Client: Which surface of the target, the divalent-cation tolerance protein CutA from a Saprospiraceae bacterium, does this minibinder cover?

The target sequence is MIESRKILILYCPVPDEEIALQLGSKLVHLRLAACTQYWPVTSQFFWEGQAQKEGEYILWVKTFVELGMRAQNFLTENHPYRTACILTLHASVNEAYYSWMKTELGE

The starting binder is SVEKRKARIALAYARRVYERLRARGFGEEEALRRLARRFRRRGFPFGEDREAYERGRAASPEERERILEELVRRIREALQ

Folding the sequences together gives this model.
């Protein structure tokens, strides 16, 4: 059942590749994530009435629901922005990957 | 502490951006001003700098320029 293989994904913009690498690596080392990935993006928004276009990275964190609060707290406490964005997404994965995650995170 | 850790990470990021701008040919003052505008937008994790961020959002253009000059001084000192 897809519902029986539920995981949590944290989607967290960070300002550059080095920060994505450092935070993602630490999450895995601390066993707060089974896997982290990152990729470059372009963000567009308005600031003080003017259109902005800024390069950033997305840090993508795959973990379990029960680890989500701790992973989110880690990101909040180590993010250089005053207010970091950390989106929480619920997902299901294929059984083989789910089993691997359980092995890596102490199941 | 959390504030100290965030400041250290932000400073390392600031140094990388500054060096890249200088390598691209921007003078010291312009590189620092570009960096300061970015941090004013994102919020510095330093005490008074956080207050400057909040003031800048509500301030007149003249006050925003003064705040930017203050941030430039702080960043220059921090990068030394």
């Amino acid at each position: 059942m897809i519902e029986s293989r539920k995981i949590l994904i944290l989607y967290c913009p960070v300002p550059d590749e080095e920060i994505a690498l450092q935070l993602g690596s630490k999450l895995v080392h601390l066993r707060l994530a089974a896997c982290t990935q990152y990729w470059p993006v372009t963000s567009q928004f308005f600031w003080e009435g003017q259109a902005q276009k800024e390069g950033e990275y997305i840090l993508w964190v795959k973990t379990f629901v029960e680890l989500g609060m701790r992973a989110q707290n880690f990101l909040t406490e180590n993010h250089p922005y005053r207010t970091a964005c950390i989106l929480t997404l619920h997902a299901s994965v294929n059984e083989a990957y789910y089993s691997w995650m359980k092995t890596e995170l102490g199941e | 502490s959390v504030e100290k850790r965030k400041a250290r990470i932000a400073l390392a990021y600031a140094r990388r951006v500054y060096e890249r701008l200088r390598a691209r040919g921007f003078g010291e003052e312009e590189a620092l001003r570009r960096l300061a505008r970015r941090f004013r937008r994102r919020g510095f994790p330093f005490g008074e700098d956080r207050e400057a961020y909040e003031r800048g959002r509500a301030a007149s253009p003249e006050e925003r320029e003064r705040i930017l000059e203050e941030l430039v001084r702080r960043i220059r000192e921090a990068l030394q």

Consultant: It covers acidic and aromatic strand residues, including F45, W47, E54 and E56, the stretch from T76 to R82, and a patch around P15 and I19. All structures and outcomes here come from computation, not measurement.

Client: What happens with binder substitutions K6V, R41V, R42H and R50Q?

Consultant: K6 hydrogen-bonds to the target backbone, R41 and R42 pair with target glutamates, and R50 lies against target R82. Predicted binding is greatly reduced. No reliable pose emerges, so no single substitution can be blamed.

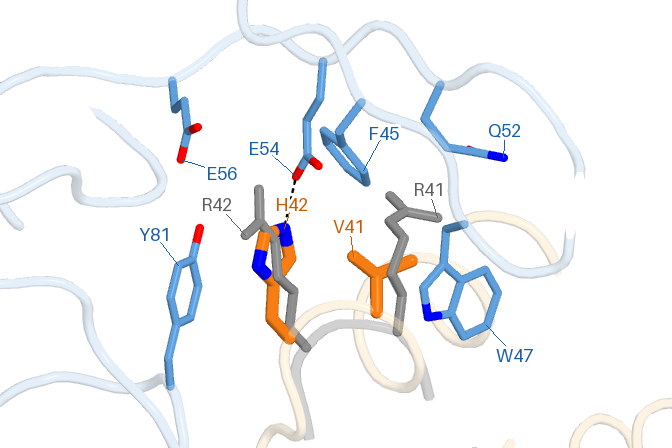
Binder R42H and R41V near target F45, W47, E54 and E56, with old side chains gray, new ones orange and target residues blue. The close-ups each come from a single predicted structure, whose polar contacts are dashed; the description keeps to bonds found in a majority of the models.

Client: And R41F, F44Y and R64H?

Consultant: R41 contacts target F45, W47 and E54, F44 grazes R82, and R64 pairs with target E48. The modelled interaction gets weaker. F41 keeps the aromatic packing and Y44 makes little contact, but the salt bridges from 41 and 64 disappear, a likely cost.

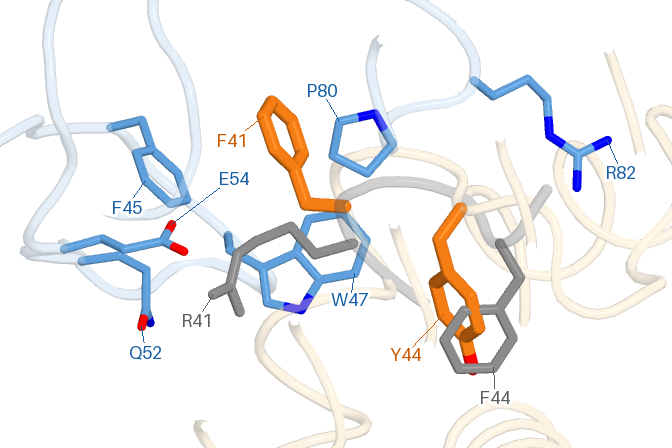
R41F and F44Y near target F45, W47, E54 and R82.

Client: What about R42S with R64E?

Consultant: R42 forms salt bridges with target E54 and E56, and R64 with E48. This is a poorer predicted binder. S42 keeps only its packing on target Y81, while E64 hydrogen-bonds to W47 but faces E48's like charge. Lost charge pairing probably matters.

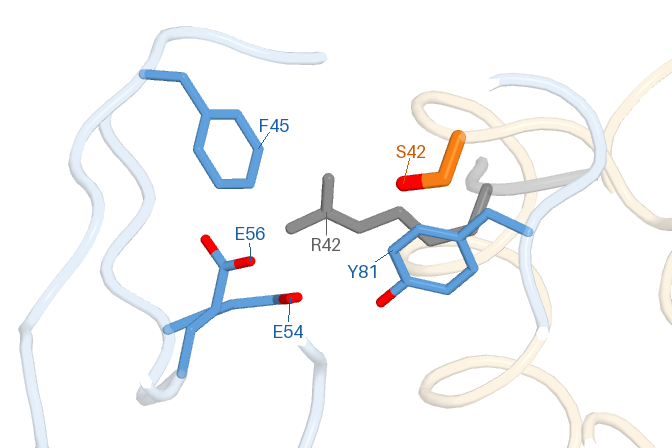
R42S near target E54, E56 and Y81.

Client: How do K6A, I9V, R42Q and F44K fare?

Consultant: Besides the polar contacts of K6 and R42, I9 rests on target I19, N78 and P80, and F44 brushes R82. The set is computed to be very unfavorable. It has no dependable pose to explain why.

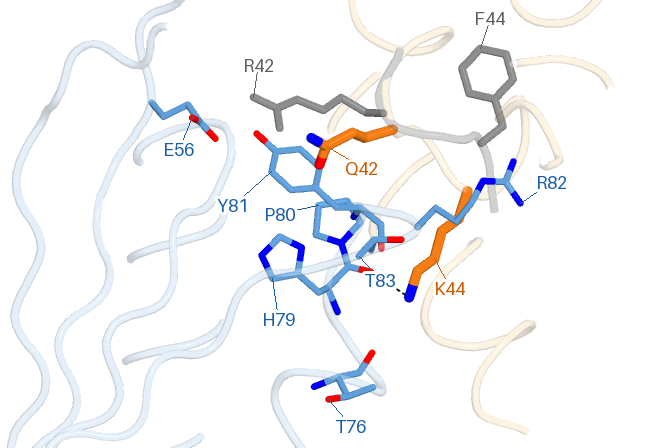
R42Q and F44K near target E56, P80, Y81 and R82.

Client: And R5L, R16K, R40G and G56R?

Consultant: R5 hydrogen-bonds to target N78, R16 pairs with D16, R40 pairs with E48, and G56 skims E48. Predicted binding falls sharply. The binder's placement is uncertain, though losing polar contacts and putting glycine in a helix could both hurt.

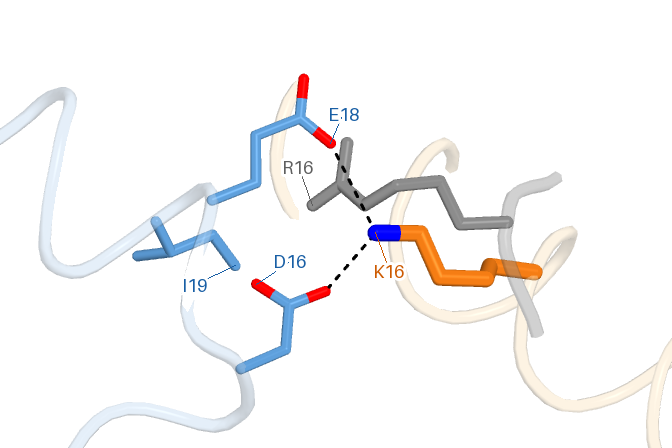
R16K near target D16, E18 and I19.

Client: What do P45Y and Y53V do?

Consultant: P45, in a binder loop, hardly reaches target P80, and Y53 lies on W47. The modelled interaction gets much stronger, making this variant the current lead. V53 leaves W47, but Y45 packs on target R82 and forms a backbone hydrogen bond with P80, while binder F44 settles against P15 and P80. Proline lacks a backbone NH, so replacing it plausibly permits that bond.

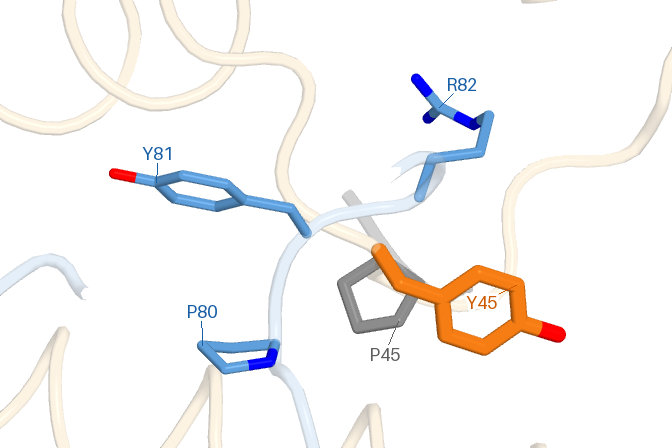
P45Y near target P80, Y81 and R82.

Client: From that lead, what about R41Y, F44T and E48Y?

Consultant: R41 pairs with target E54, F44 nestles against P15, P80 and Y81, and binder E48 pairs with R82. The combination is predicted to be strongly deleterious. Y41 trades its salt bridge for a hydrogen bond, and T44 and Y48 scarcely reach the target, suggesting a loosened loop.

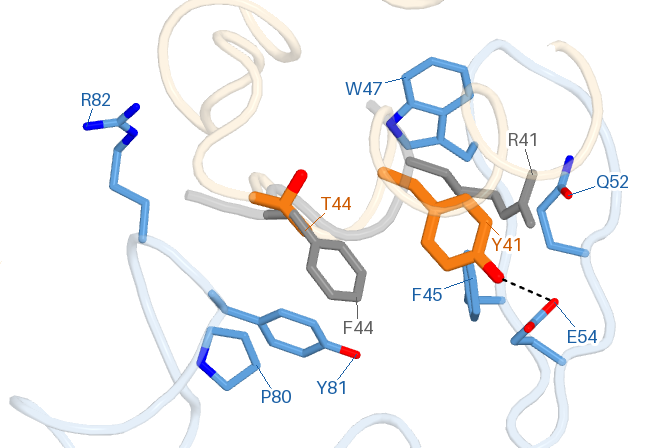
R41Y and F44T near target W47, E54, P80 and Y81.

Client: And Y13M with R42E?

Consultant: Y13 covers target P15, D16 and I19, and R42 bridges E54 and E56. Predicted binding is much reduced. M13 loses D16, and E42 loses the salt bridges, probably because a carboxylate suits that acidic patch poorly.

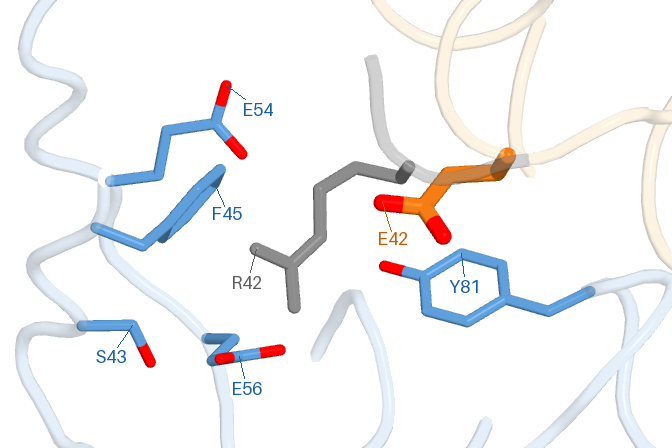
R42E near target F45, E54, E56 and Y81.

Client: How about Y13R, R16Y and R41H?

Consultant: Y13 and R16 both contact target D16, and R41 spans F45, W47, Q52 and E54. This is a far poorer predicted binder. Without a credible pose, the cause stays open.

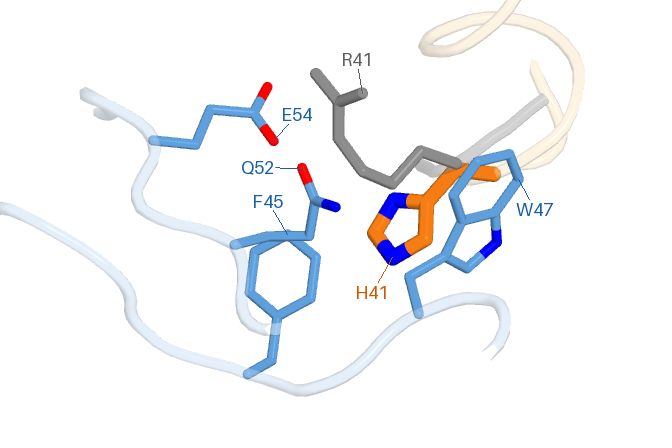
R41H near target F45, W47, Q52 and E54.

Client: What of Y13I and R41K?

Consultant: Y13 sits on the target's P15 patch, and R41 combines aromatic packing with the E54 salt bridge. The modelled interaction gets much weaker. Yet K41 retains those contacts, and I13 merely exchanges target D16 for P80. The contacts don't explain so large a drop.

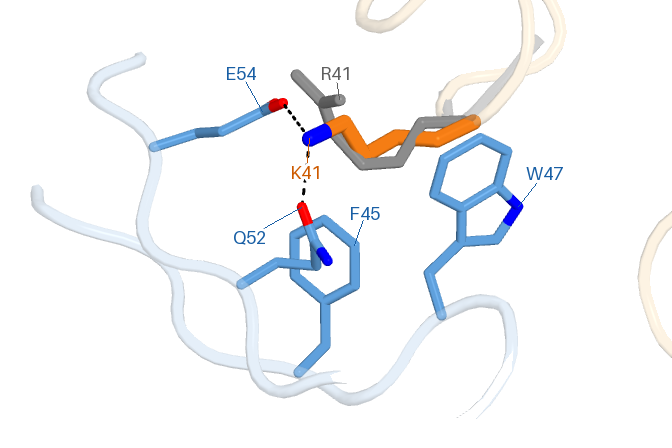
R41K near target F45, W47, Q52 and E54.

Client: And K4E, R37E, Y45A and V53F?

Consultant: K4 has no stable target contact, R37 grazes target W47, Y45 engages P80 and R82, and V53 brushes R82. Predicted binding is improved, and this becomes the current lead. F53 packs on W47, a possible source of the gain, while neither new glutamate makes lasting contact. A45 keeps the tyrosine's contacts, so that ring appears dispensable.

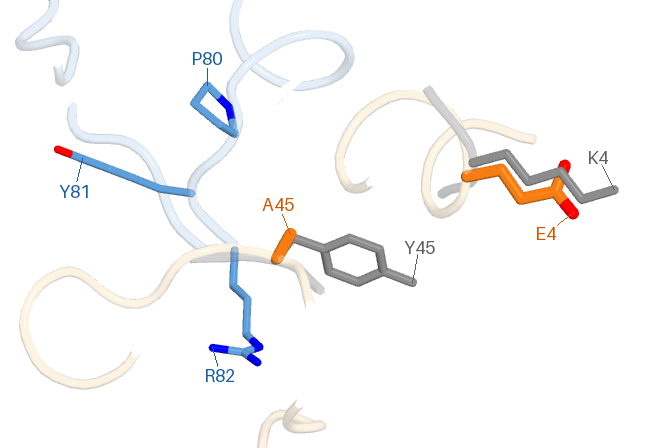
Y45A and K4E, with target P80, Y81 and R82.

Client: What about R50E, R57Q and V72A?

Consultant: R50 lightly touches target R82 and T83, R57 lies on W47, and V72 has no steady partner. The set is predicted to be beneficial and is carried forward. Q57 stays on W47, A72 remains uninvolved, and E50 forms a salt bridge with R82. Turning like charges into an attractive pair is the likeliest reason, though it isn't isolated.

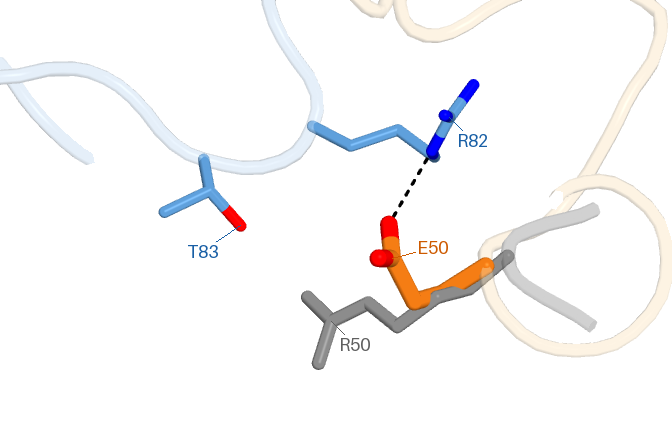
R50E near target R82 and T83.

Client: How do K6M, G43Y and A45D fare?

Consultant: K6 hydrogen-bonds to the backbone of target T76, H79 and Y81, while G43 and A45 form backbone bonds with R82 and P80. Together these are computed to be highly unfavorable. No trustworthy pose results, but methionine cannot donate lysine's hydrogen bonds, and tyrosine may crowd the loop.

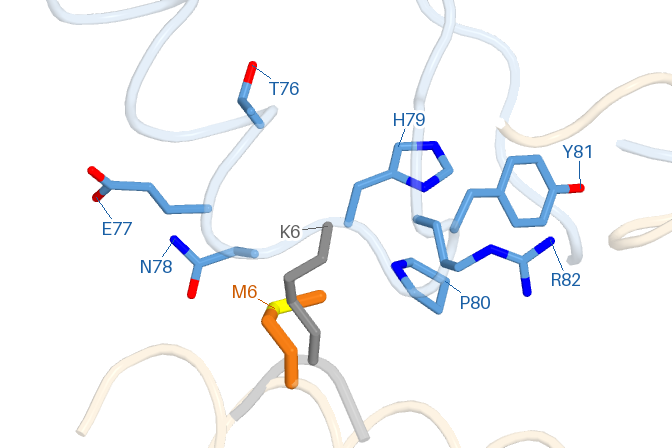
K6M near target T76, H79 and Y81, with the variant overlaid on the earlier design's pose.

Client: And E50T with Q57S?

Consultant: E50 pairs with target R82, and Q57 rests on W47. Predicted binding is reduced. T50 offers R82 only a hydrogen bond, and both S57 and binder F53 lose W47. Weaker charge pairing and an uncovered ring may each contribute.

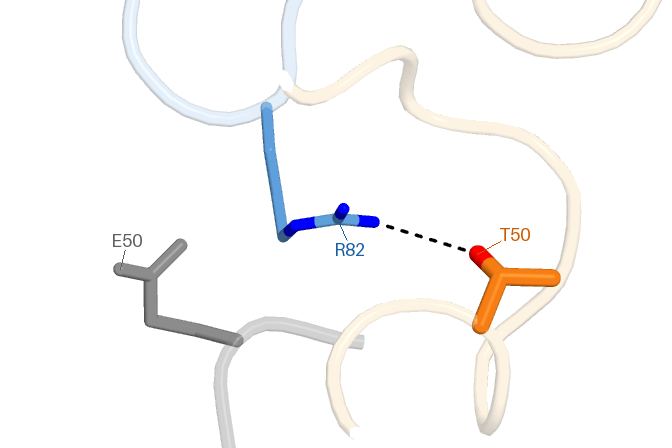
E50T near target R82, with the old binder overlaid on the new pose.

Client: What about K6Y and R38K?

Consultant: K6 binds the target backbone around H79, and R38 pairs with E54. The variant is a much poorer predicted binder. As with every K6 replacement, no convincing pose appears, hinting that the lysine matters, although it never changes alone.

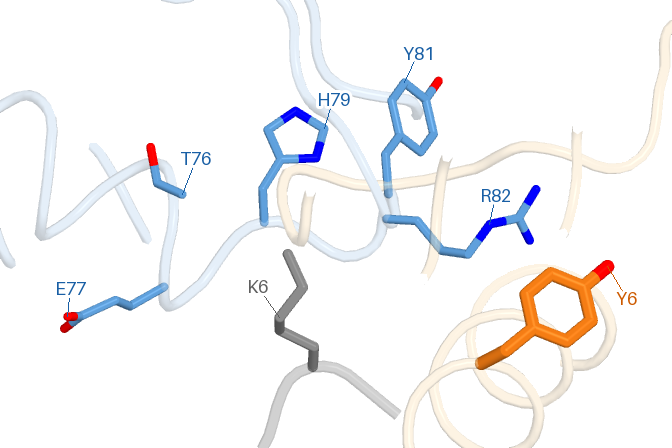
K6Y near target T76, H79 and Y81, with the variant overlaid on the earlier design's pose.

Client: And A45E, E50Q and Q57V?

Consultant: A45 contacts target P80 and R82, E50 pairs with R82, and Q57 touches W47. The modelled interaction weakens greatly. E45 keeps only the P80 bond, Q50 simply packs on R82, and V57 and binder F53 leave W47. Binder E54 gains a salt bridge to R82, but binder F44 and E48 lose their hydrogen bonds to it, suggesting a disturbed loop.

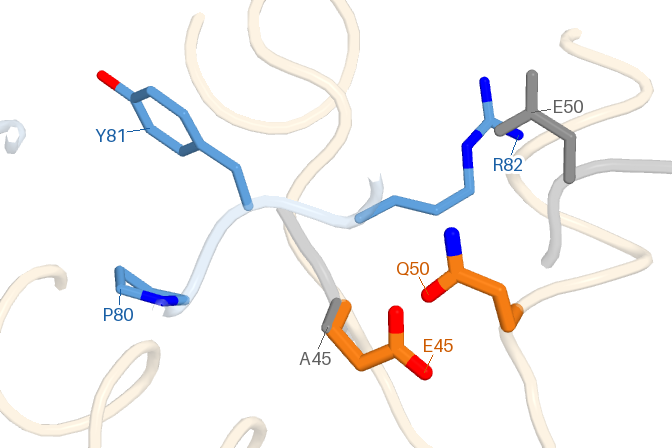
A45E and E50Q near target P80, Y81 and R82.

Client: Which design is best overall?

Consultant: The one carrying K4E, R37E, P45A, R50E, Y53F, R57Q and V72A, a far better predicted binder than the start, with a confidently modelled interface.

Its sequence is SVEERKARIALAYARRVYERLRARGFGEEEALRRLAERFRRRGFAFGEDEEAFERGQAASPEERERILEELARRIREALQ

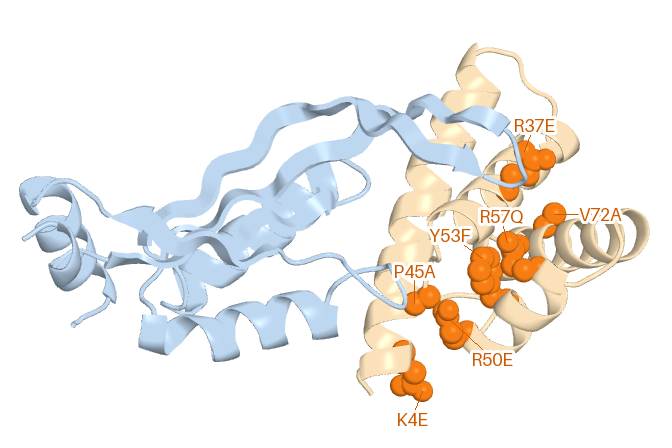
The final complex, with the target pale blue, the binder pale orange and side chains differing from the start as orange spheres.

Client: So what does this target want?

Consultant: The predictions favor arginines at binder 38, 41 and 42 facing target E54 and E56, and lysine at 6 for the backbone around H79. They favor I9, Y13 and F44 over target P15, I19 and P80, with F53 and Q57 on W47. Along target P80 to R82, they favor a loop that pairs backbone to backbone, with glycine at 43 and alanine at 45, plus glutamate at 50 for R82.

They disfavor proline or acidic residues at 45, positive charge at 50, and replacing K6, Y13, R41 or R42. Since substitutions always come in groups, each preference remains an inference.